Our target was a homolog of stage 0 sporulation protein A from Clostridia, possibly just one domain of it, and our binder was a helical miniprotein of 64 residues.

The target sequence: MGVKKGEVLVVDDQLGVRALLSMALKDRGFSVETATNGQEGVDKIKEINSDLVIMDVKMPVKDGVEALYEMKNLYPNTHIIMMTAYSEGYTVEAIKKGGADKFIIKPFDIEYLMNYVDNVFAQKG

The starting binder: SEEEKLKKILKEEIKKAKKYGLDPGEAREKLKERLEKEGFPSEDIEDTLEYFEQLVRYILKKLQ

Predicted structure:
Amino acid sequence: MGVKKGEVLVVDDQLGVRALLSMALKDRGFSVETATNGQEGVDKIKEINSDLVIMDVKMPVKDGVEALYEMKNLYPNTHIIMMTAYSEGYTVEAIKKGGADKFIIKPFDIEYLMNYVDNVFAQKG
Amino acid sequence: SEEEKLKKILKEEIKKAKKYGLDPGEAREKLKERLEKEGFPSEDIEDTLEYFEQLVRYILKKLQ
């Protein structure tokens, strides 16, 4: 029985993004859990303590910046990638202050993101 | 769930694209028609279509 490369939590309110990222990450050999908003994301990381989180900034209930602060307070060493759209008004400074390890602009390049995730887990090695 | 239903549809459409040699744009249009028939909200369809075209391109590139 093979060991998965690592556990990734995807937090995004867009059904298509969650589905497509989950498929791409699983194709790369990762275990994937998903959450639909920042609060669900915080609940999931407490349950599973994911190695890496990919999280959208703008979401209902609890937005990604709020969730970022909470997740980093609970799990300072978890690698958190924030996804942001230029037109949504959030600033890079708020994401950096929250301790995000990386941010990417939506719409993103799937291949680039998958390679980045691979490199994160390879460095933790 | 709707997420699992969508994943199943996406897998089926990717398999068809491989089988019939559809380019990413053709696969995207087939997916659009199917998601509309299945009753997905227009907002979900449009977001899915953008990333689906990339995923198809990504998968086809790996096969080369």

The site centred on the target helix running from L15 to D27, with a greasy face formed by L15, A19, L20 and M23. Nearby lay Q14, the strand residue T34, and the stretch from P107 to E111. The binder met this surface mainly with its first and third helices. All the structures here, and every verdict on binding, came from computation rather than experiment. Each mutant was built on the running best and compared with it.

## Mutant 1: K61R

The binder's K61, on its third helix, formed a salt bridge with the target's E111. We altered it by K61R, and the predicted grip on the target was thereby kept about as it was. The arginine held no lasting contact, which suggests the bridge had been worth little. The starting design remained the running best.

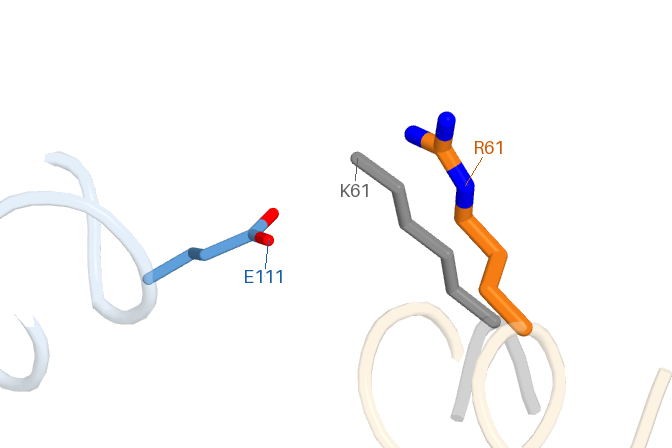
K61R beside target E111, with the old side chain gray, the new one orange and target residues blue. The close-ups each come from a single predicted structure, whose polar contacts are dashed; the discussion ignores those that don't recur across predictions.

## Mutant 2: L10I/E43R/D47S/Y58V

In the binder's first helix, L10 rested on target L20 and M23. In its third, E43 had no regular partner, D47 hydrogen-bonded to target Q14, and Y58 reached target R28 and E111. What L10I/E43R/D47S/Y58V did to predicted binding was strengthen it, and this became the running best.

I10 kept the leucine's contacts, R43 stayed free, and V58 only grazed target D27 and E111. S47 lay against Q14 and hydrogen-bonded to the backbone of target G16. That bond may have helped, though this mutant alone could not apportion credit.

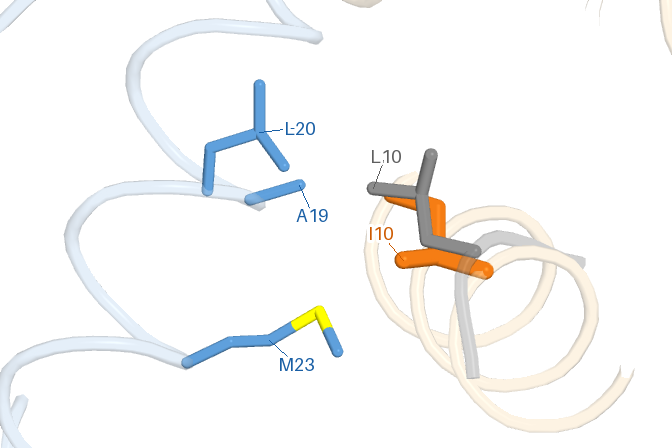
L10I with target A19, L20 and M23.

## Mutant 3: S47A

Next came S47A, at the binder serine touching target Q14 and the G16 backbone. Here, modelled binding suffered. Alanine still touched Q14 but could not make the hydrogen bond. Since only a hydroxyl was removed, that bond probably mattered, and we kept the serine.

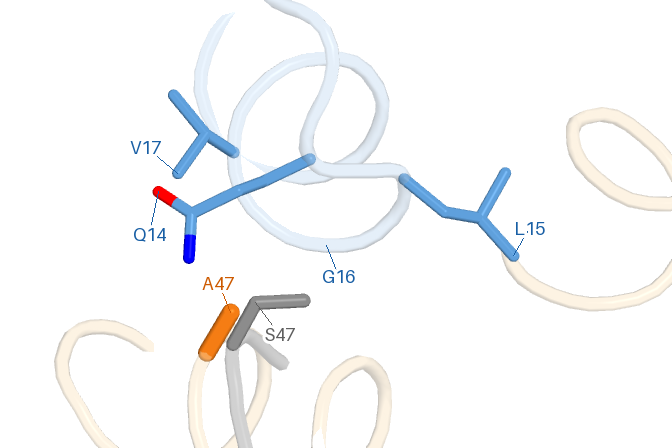
S47A with target Q14, L15, G16 and V17.

## Mutant 4: K7H/Y51F

The binder's K7 lay across target A19 and M23 and hydrogen-bonded to S22, close to the like-charged K26. Binder Y51 leaned on target P107, F108 and I110. With K7H/Y51F, the predicted grip loosened, and the pair was dropped.

H7 retained only M23, F51 shifted toward target V17 and L20, and the binder's L6 and I10 lost hydrophobic contacts. Poorer packing may explain the result, but either mutation could have been responsible.

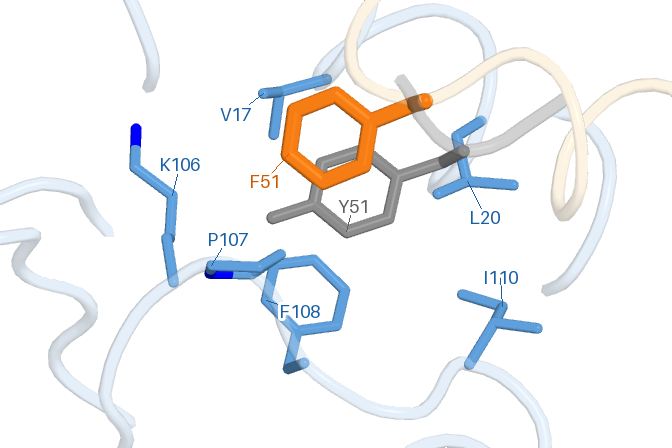
Y51F with target V17, L20, P107, F108 and I110.

## Mutant 5: K61R

We returned to K61R, now in a background where the binder's K61 had no persistent partner. Its effect on computed binding was to leave it roughly as it was. This time the arginine did bridge to target E111, while binder K11 lost touch with target M23. An exposed salt bridge competes with water, which may be why it brought no gain. The lysine stayed.

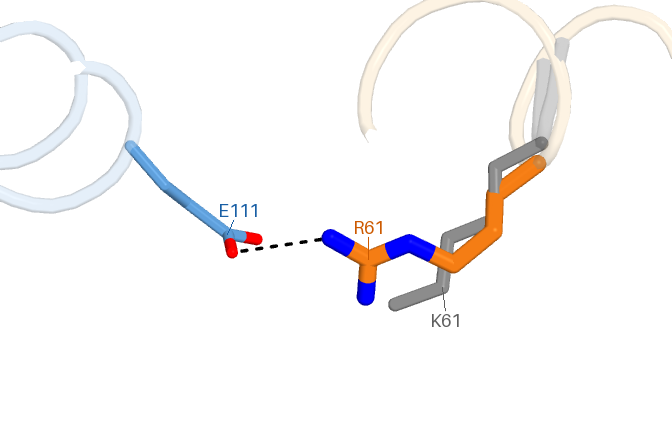
K61R beside target E111.

## Mutant 6: L6M/Q54I

The binder's L6 sat against target L15 and A19. Its Q54 touched target I110 and hydrogen-bonded to the backbone of F108 and I110. As for L6M/Q54I, predicted binding suffered badly, and we kept neither.

M6 preserved the leucine's contacts, but I54 merely brushed the target, and binder S47 lost its bond to G16. Isoleucine cannot hydrogen-bond through its side chain, making position 54 the likelier culprit.

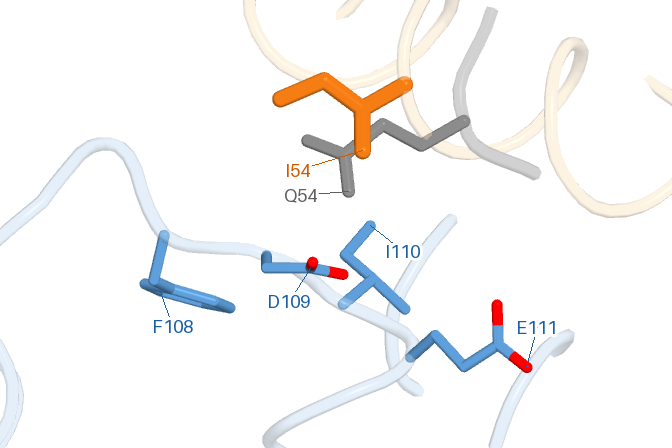
Q54I with target F108, D109, I110 and E111.

## Mutant 7: D44Y/Y51W/F52L/Q54V

Along the binder's third helix, D44 touched target L15, Y51 met P107 through I110, F52 skimmed L20, and Q54 held the target backbone. The binder was altered by D44Y/Y51W/F52L/Q54V, and its expected grip loosened sharply.

The mutant could not be placed reliably on the target, so we had no contacts to read. Added bulk and the missing glutamine were both plausible causes. Nothing was carried forward.

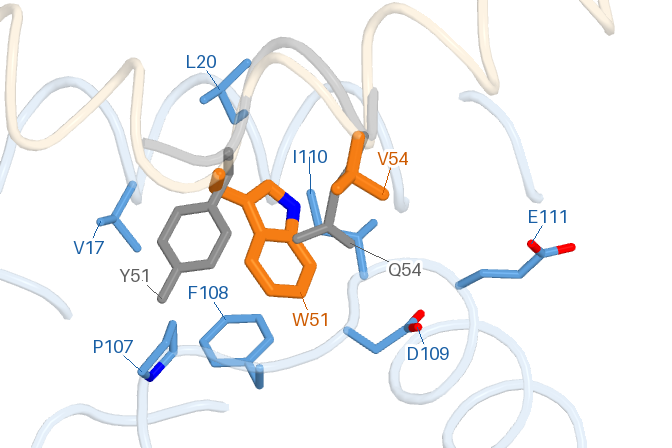
Y51W and Q54V, laid onto the earlier design's pose, near target V17, L20 and P107 through E111.

## Mutant 8: S47H

S47H revisited the binder serine that bonded to the backbone of target G16. What it did to modelled binding was weaken it. Like alanine, histidine touched target Q14 without making that bond. Its ring is polar but was presumably too large to take the hydroxyl's place, so the serine stayed.

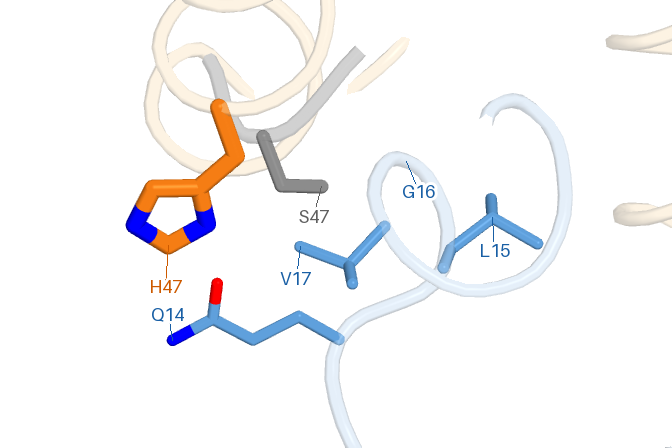
S47H with target Q14, L15, G16 and V17.

## Mutant 9: L6S/D44K/Q54M/K62Y

The binder's L6 and D44 both touched target L15, with L6 also on A19. Binder Q54 bonded to the F108 and I110 backbone, and binder K62 paired with target D27. On the matter of L6S/D44K/Q54M/K62Y, predicted binding suffered severely, and the set was discarded.

No trustworthy arrangement of the complex emerged. The new side chains could supply neither the glutamine's hydrogen bonds nor the lysine's salt bridge, but we could not single out a cause.

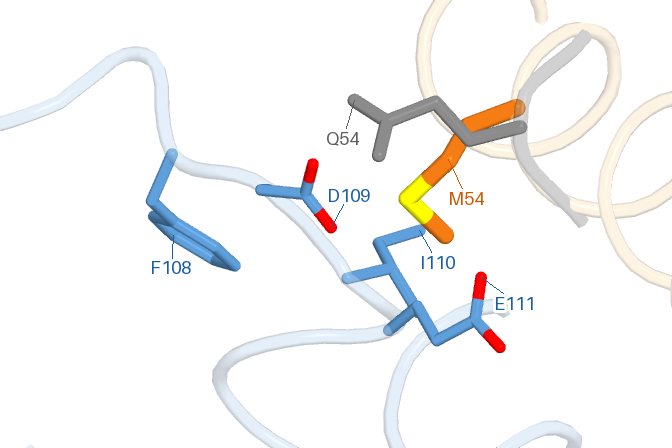
Q54M, laid onto the earlier design's pose, with target F108 through E111.

## Mutant 10: Q54V

Q54V changed only the binder glutamine that bonded to the backbone of target F108 and I110. The computed grip was thereby loosened. Valine still touched I110, but the hydrogen bonds were gone. Exposed backbone here seemed to need a polar partner, consistent with the isoleucine and methionine mutants. We kept Q54.

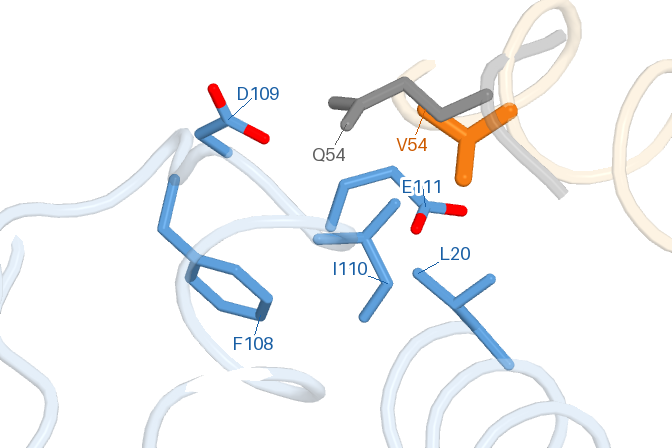
Q54V with target L20 and F108 through E111.

## Mutant 11: E3L/L6D/K7Q/K11A

On the binder's first helix, E3 touched target L15, bridged to R18 and hydrogen-bonded to T34. Binder L6, K7 and K11 together covered target L15, A19, S22 and M23. What E3L/L6D/K7Q/K11A did to predicted binding was weaken it greatly, so the running best stood.

L3 met target R18, A19 and T34, D6 kept only L15, Q7 kept A19 and M23, and A11 scarcely reached M23. Farther away, binder S47 lost its hold on Q14 and G16. The binder may have shifted as a whole, with no single mutation clearly to blame.

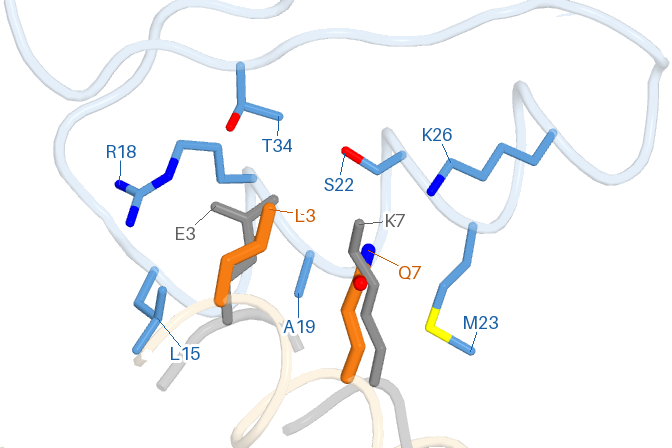
E3L and K7Q with target L15, R18, A19, S22, M23, K26 and T34.

## Mutant 12: K7L

The binder's K7 lay over target A19 and M23, bonded to S22 and near K26. With K7L, modelled binding improved, giving us a new running best.

Leucine kept A19 and M23 and gave up the hydrogen bond. It probably suited that greasy patch while removing repulsion from K26. Histidine and glutamine would also have eased the repulsion, but they are polar and had come with other mutations.

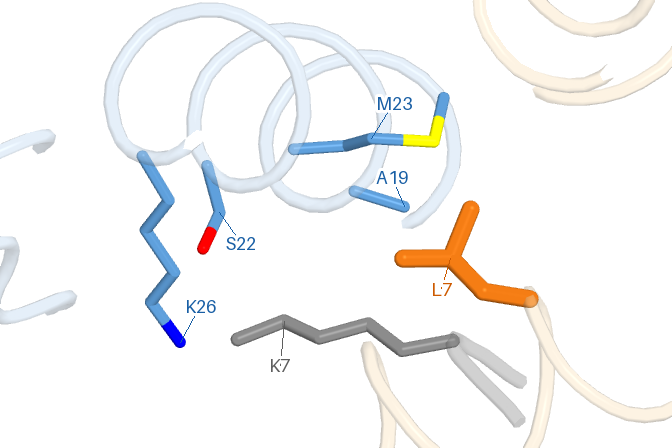
K7L with target A19, S22, M23 and K26.

## Mutant 13: E3F/L6D

The binder's E3 touched target L15 and A19 and made polar links to R18 and T34, while its L6 now touched only L15. We altered the binder by E3F/L6D, and its predicted grip tightened. This became the running best.

F3 spread over target L15, R18, A19, S22 and T34, whereas D6 hardly reached L15. Binder S47 also gained a bond to the L15 backbone. The broad ring plausibly outweighed the lost polar links, although neither mutation was tested alone.

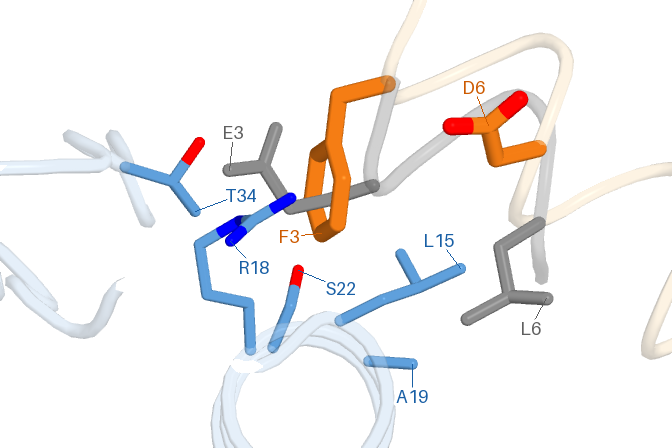
E3F and L6D, with the old binder laid onto the new pose, beside target L15, R18, A19, S22 and T34.

## Mutant 14: F3K/E4V/D44E/L55I

The binder's F3 covered the patch from target L15 to T34, and its E4 bridged to target K26. Binder D44 touched target L15, and binder L55 met A19 and L20. What F3K/E4V/D44E/L55I did to expected binding was weaken it drastically, and we set it aside.

K3 kept only T34 from that patch, pairing with target E40 near the like-charged target K44. V4 made no lasting contact, E44 stayed on L15, and I55 lost A19. Lost packing and the broken K26 bridge may both have contributed.

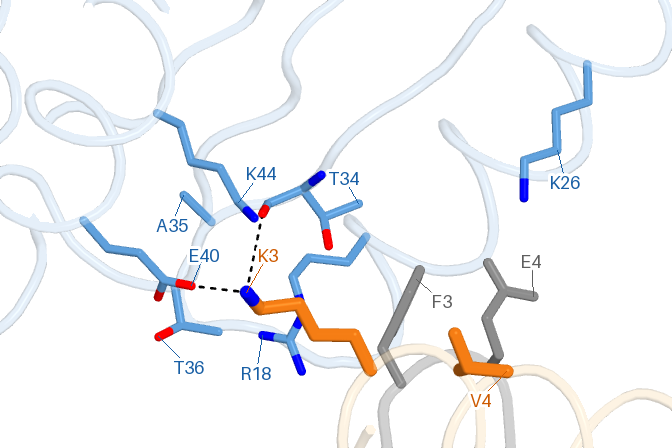
F3K and E4V with target R18, K26, T34, E40 and K44.

## Mutant 15: V58Y

By now the binder's V58 nestled against target L20, M23 and A24. On the matter of V58Y, which restored the original residue, predicted binding suffered.

Tyrosine touched target M23, A24, D27 and I110 and hydrogen-bonded to E111, but it left L20, and binder K62 no longer lay against D27. A compact side chain apparently fitted better despite its shorter reach, so valine stayed.

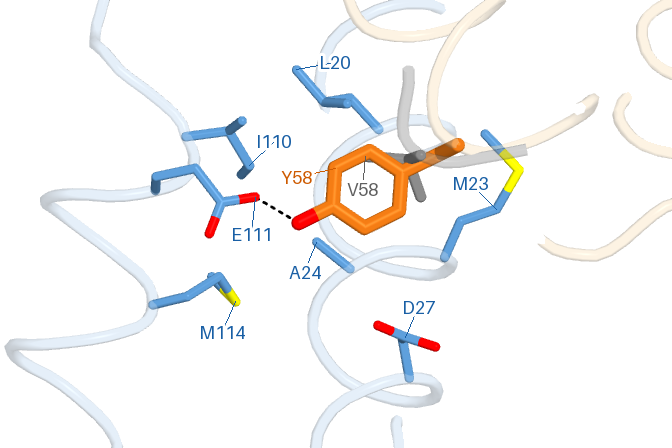
V58Y with target L20, M23, A24, D27, I110 and E111.

## Mutant 16: F3R/L55F

The binder's F3 lay across target L15, R18, A19, S22 and T34, and its L55 touched A19 and L20. Under F3R/L55F, the modelled grip loosened a great deal, and both were dropped.

R3 bonded to target T34 and E40 but left the greasy patch and sat near the positive R18. F55 reached additionally to target G16 and M23, while binder V58 lost L20. Charge mismatch, crowding or both could explain it.

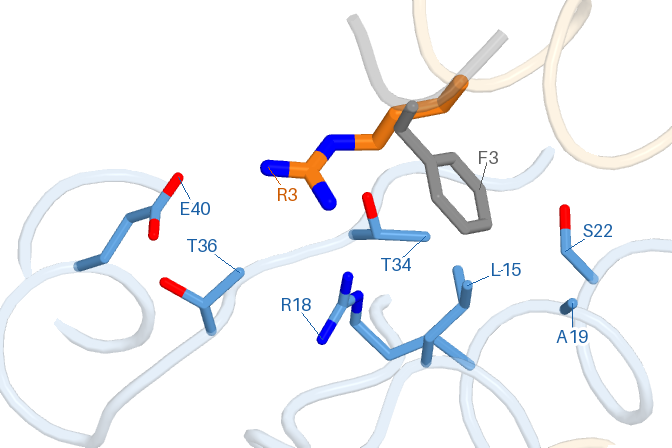
F3R with target L15, R18, A19, S22, T34 and E40.

## Mutant 17: K11Q/V58Y

The binder's K11 rested on target M23, and its V58 on L20, M23 and A24. The effect of K11Q/V58Y on computed binding was to weaken it, leaving the running best unchanged.

Q11 only glanced off M23, Y58 again left L20, and binder K62 lost its salt bridge to target D27. Since V58Y alone had also fared worse, the tyrosine was probably explanation enough.

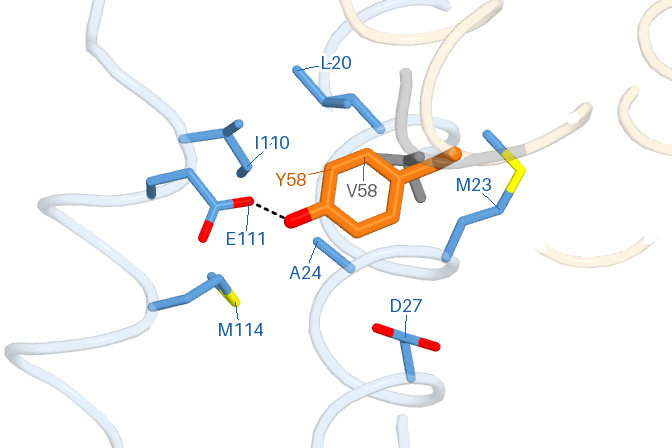
V58Y with target L20, M23, A24, D27, I110 and E111.

## The overall best

The best design was mutant 13, carrying E3F/L6D/K7L/L10I/E43R/D47S/Y58V. It was predicted to bind far better than the start, with a confidently modelled interface.

Its sequence: SEFEKDLKIIKEEIKKAKKYGLDPGEAREKLKERLEKEGFPSRDIESTLEYFEQLVRVILKKLQ

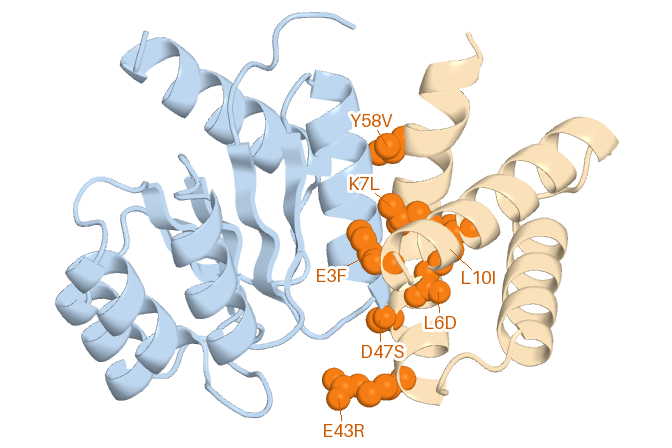
The final complex, with the target pale blue, the binder pale orange and side chains that differ from the start as orange spheres.

So what did this target want? The predictions favored hydrophobic cover for its L15-to-A24 surface: leucine at binder position 7, compact valine at 58 and, on less direct evidence, phenylalanine at 3. Binder Y51 and L55 completed that cover, though neither was changed alone.

They also favored well-placed hydrogen bonds to the target backbone, from a small serine at binder position 47 and a glutamine at 54. Around the rim, binder E4, R43 and K62 paired with target K26, D13 and D27, respectively, although the worth of those bridges was never isolated. Position 61 accepted lysine or arginine, and position 6 did not have to stay hydrophobic.

What the predictions argued against was a positive charge at binder position 7 and probably at 3, a bulky ring at 58, and any swap at 47 or 54 that gave up the hydrogen bonds to the target's backbone.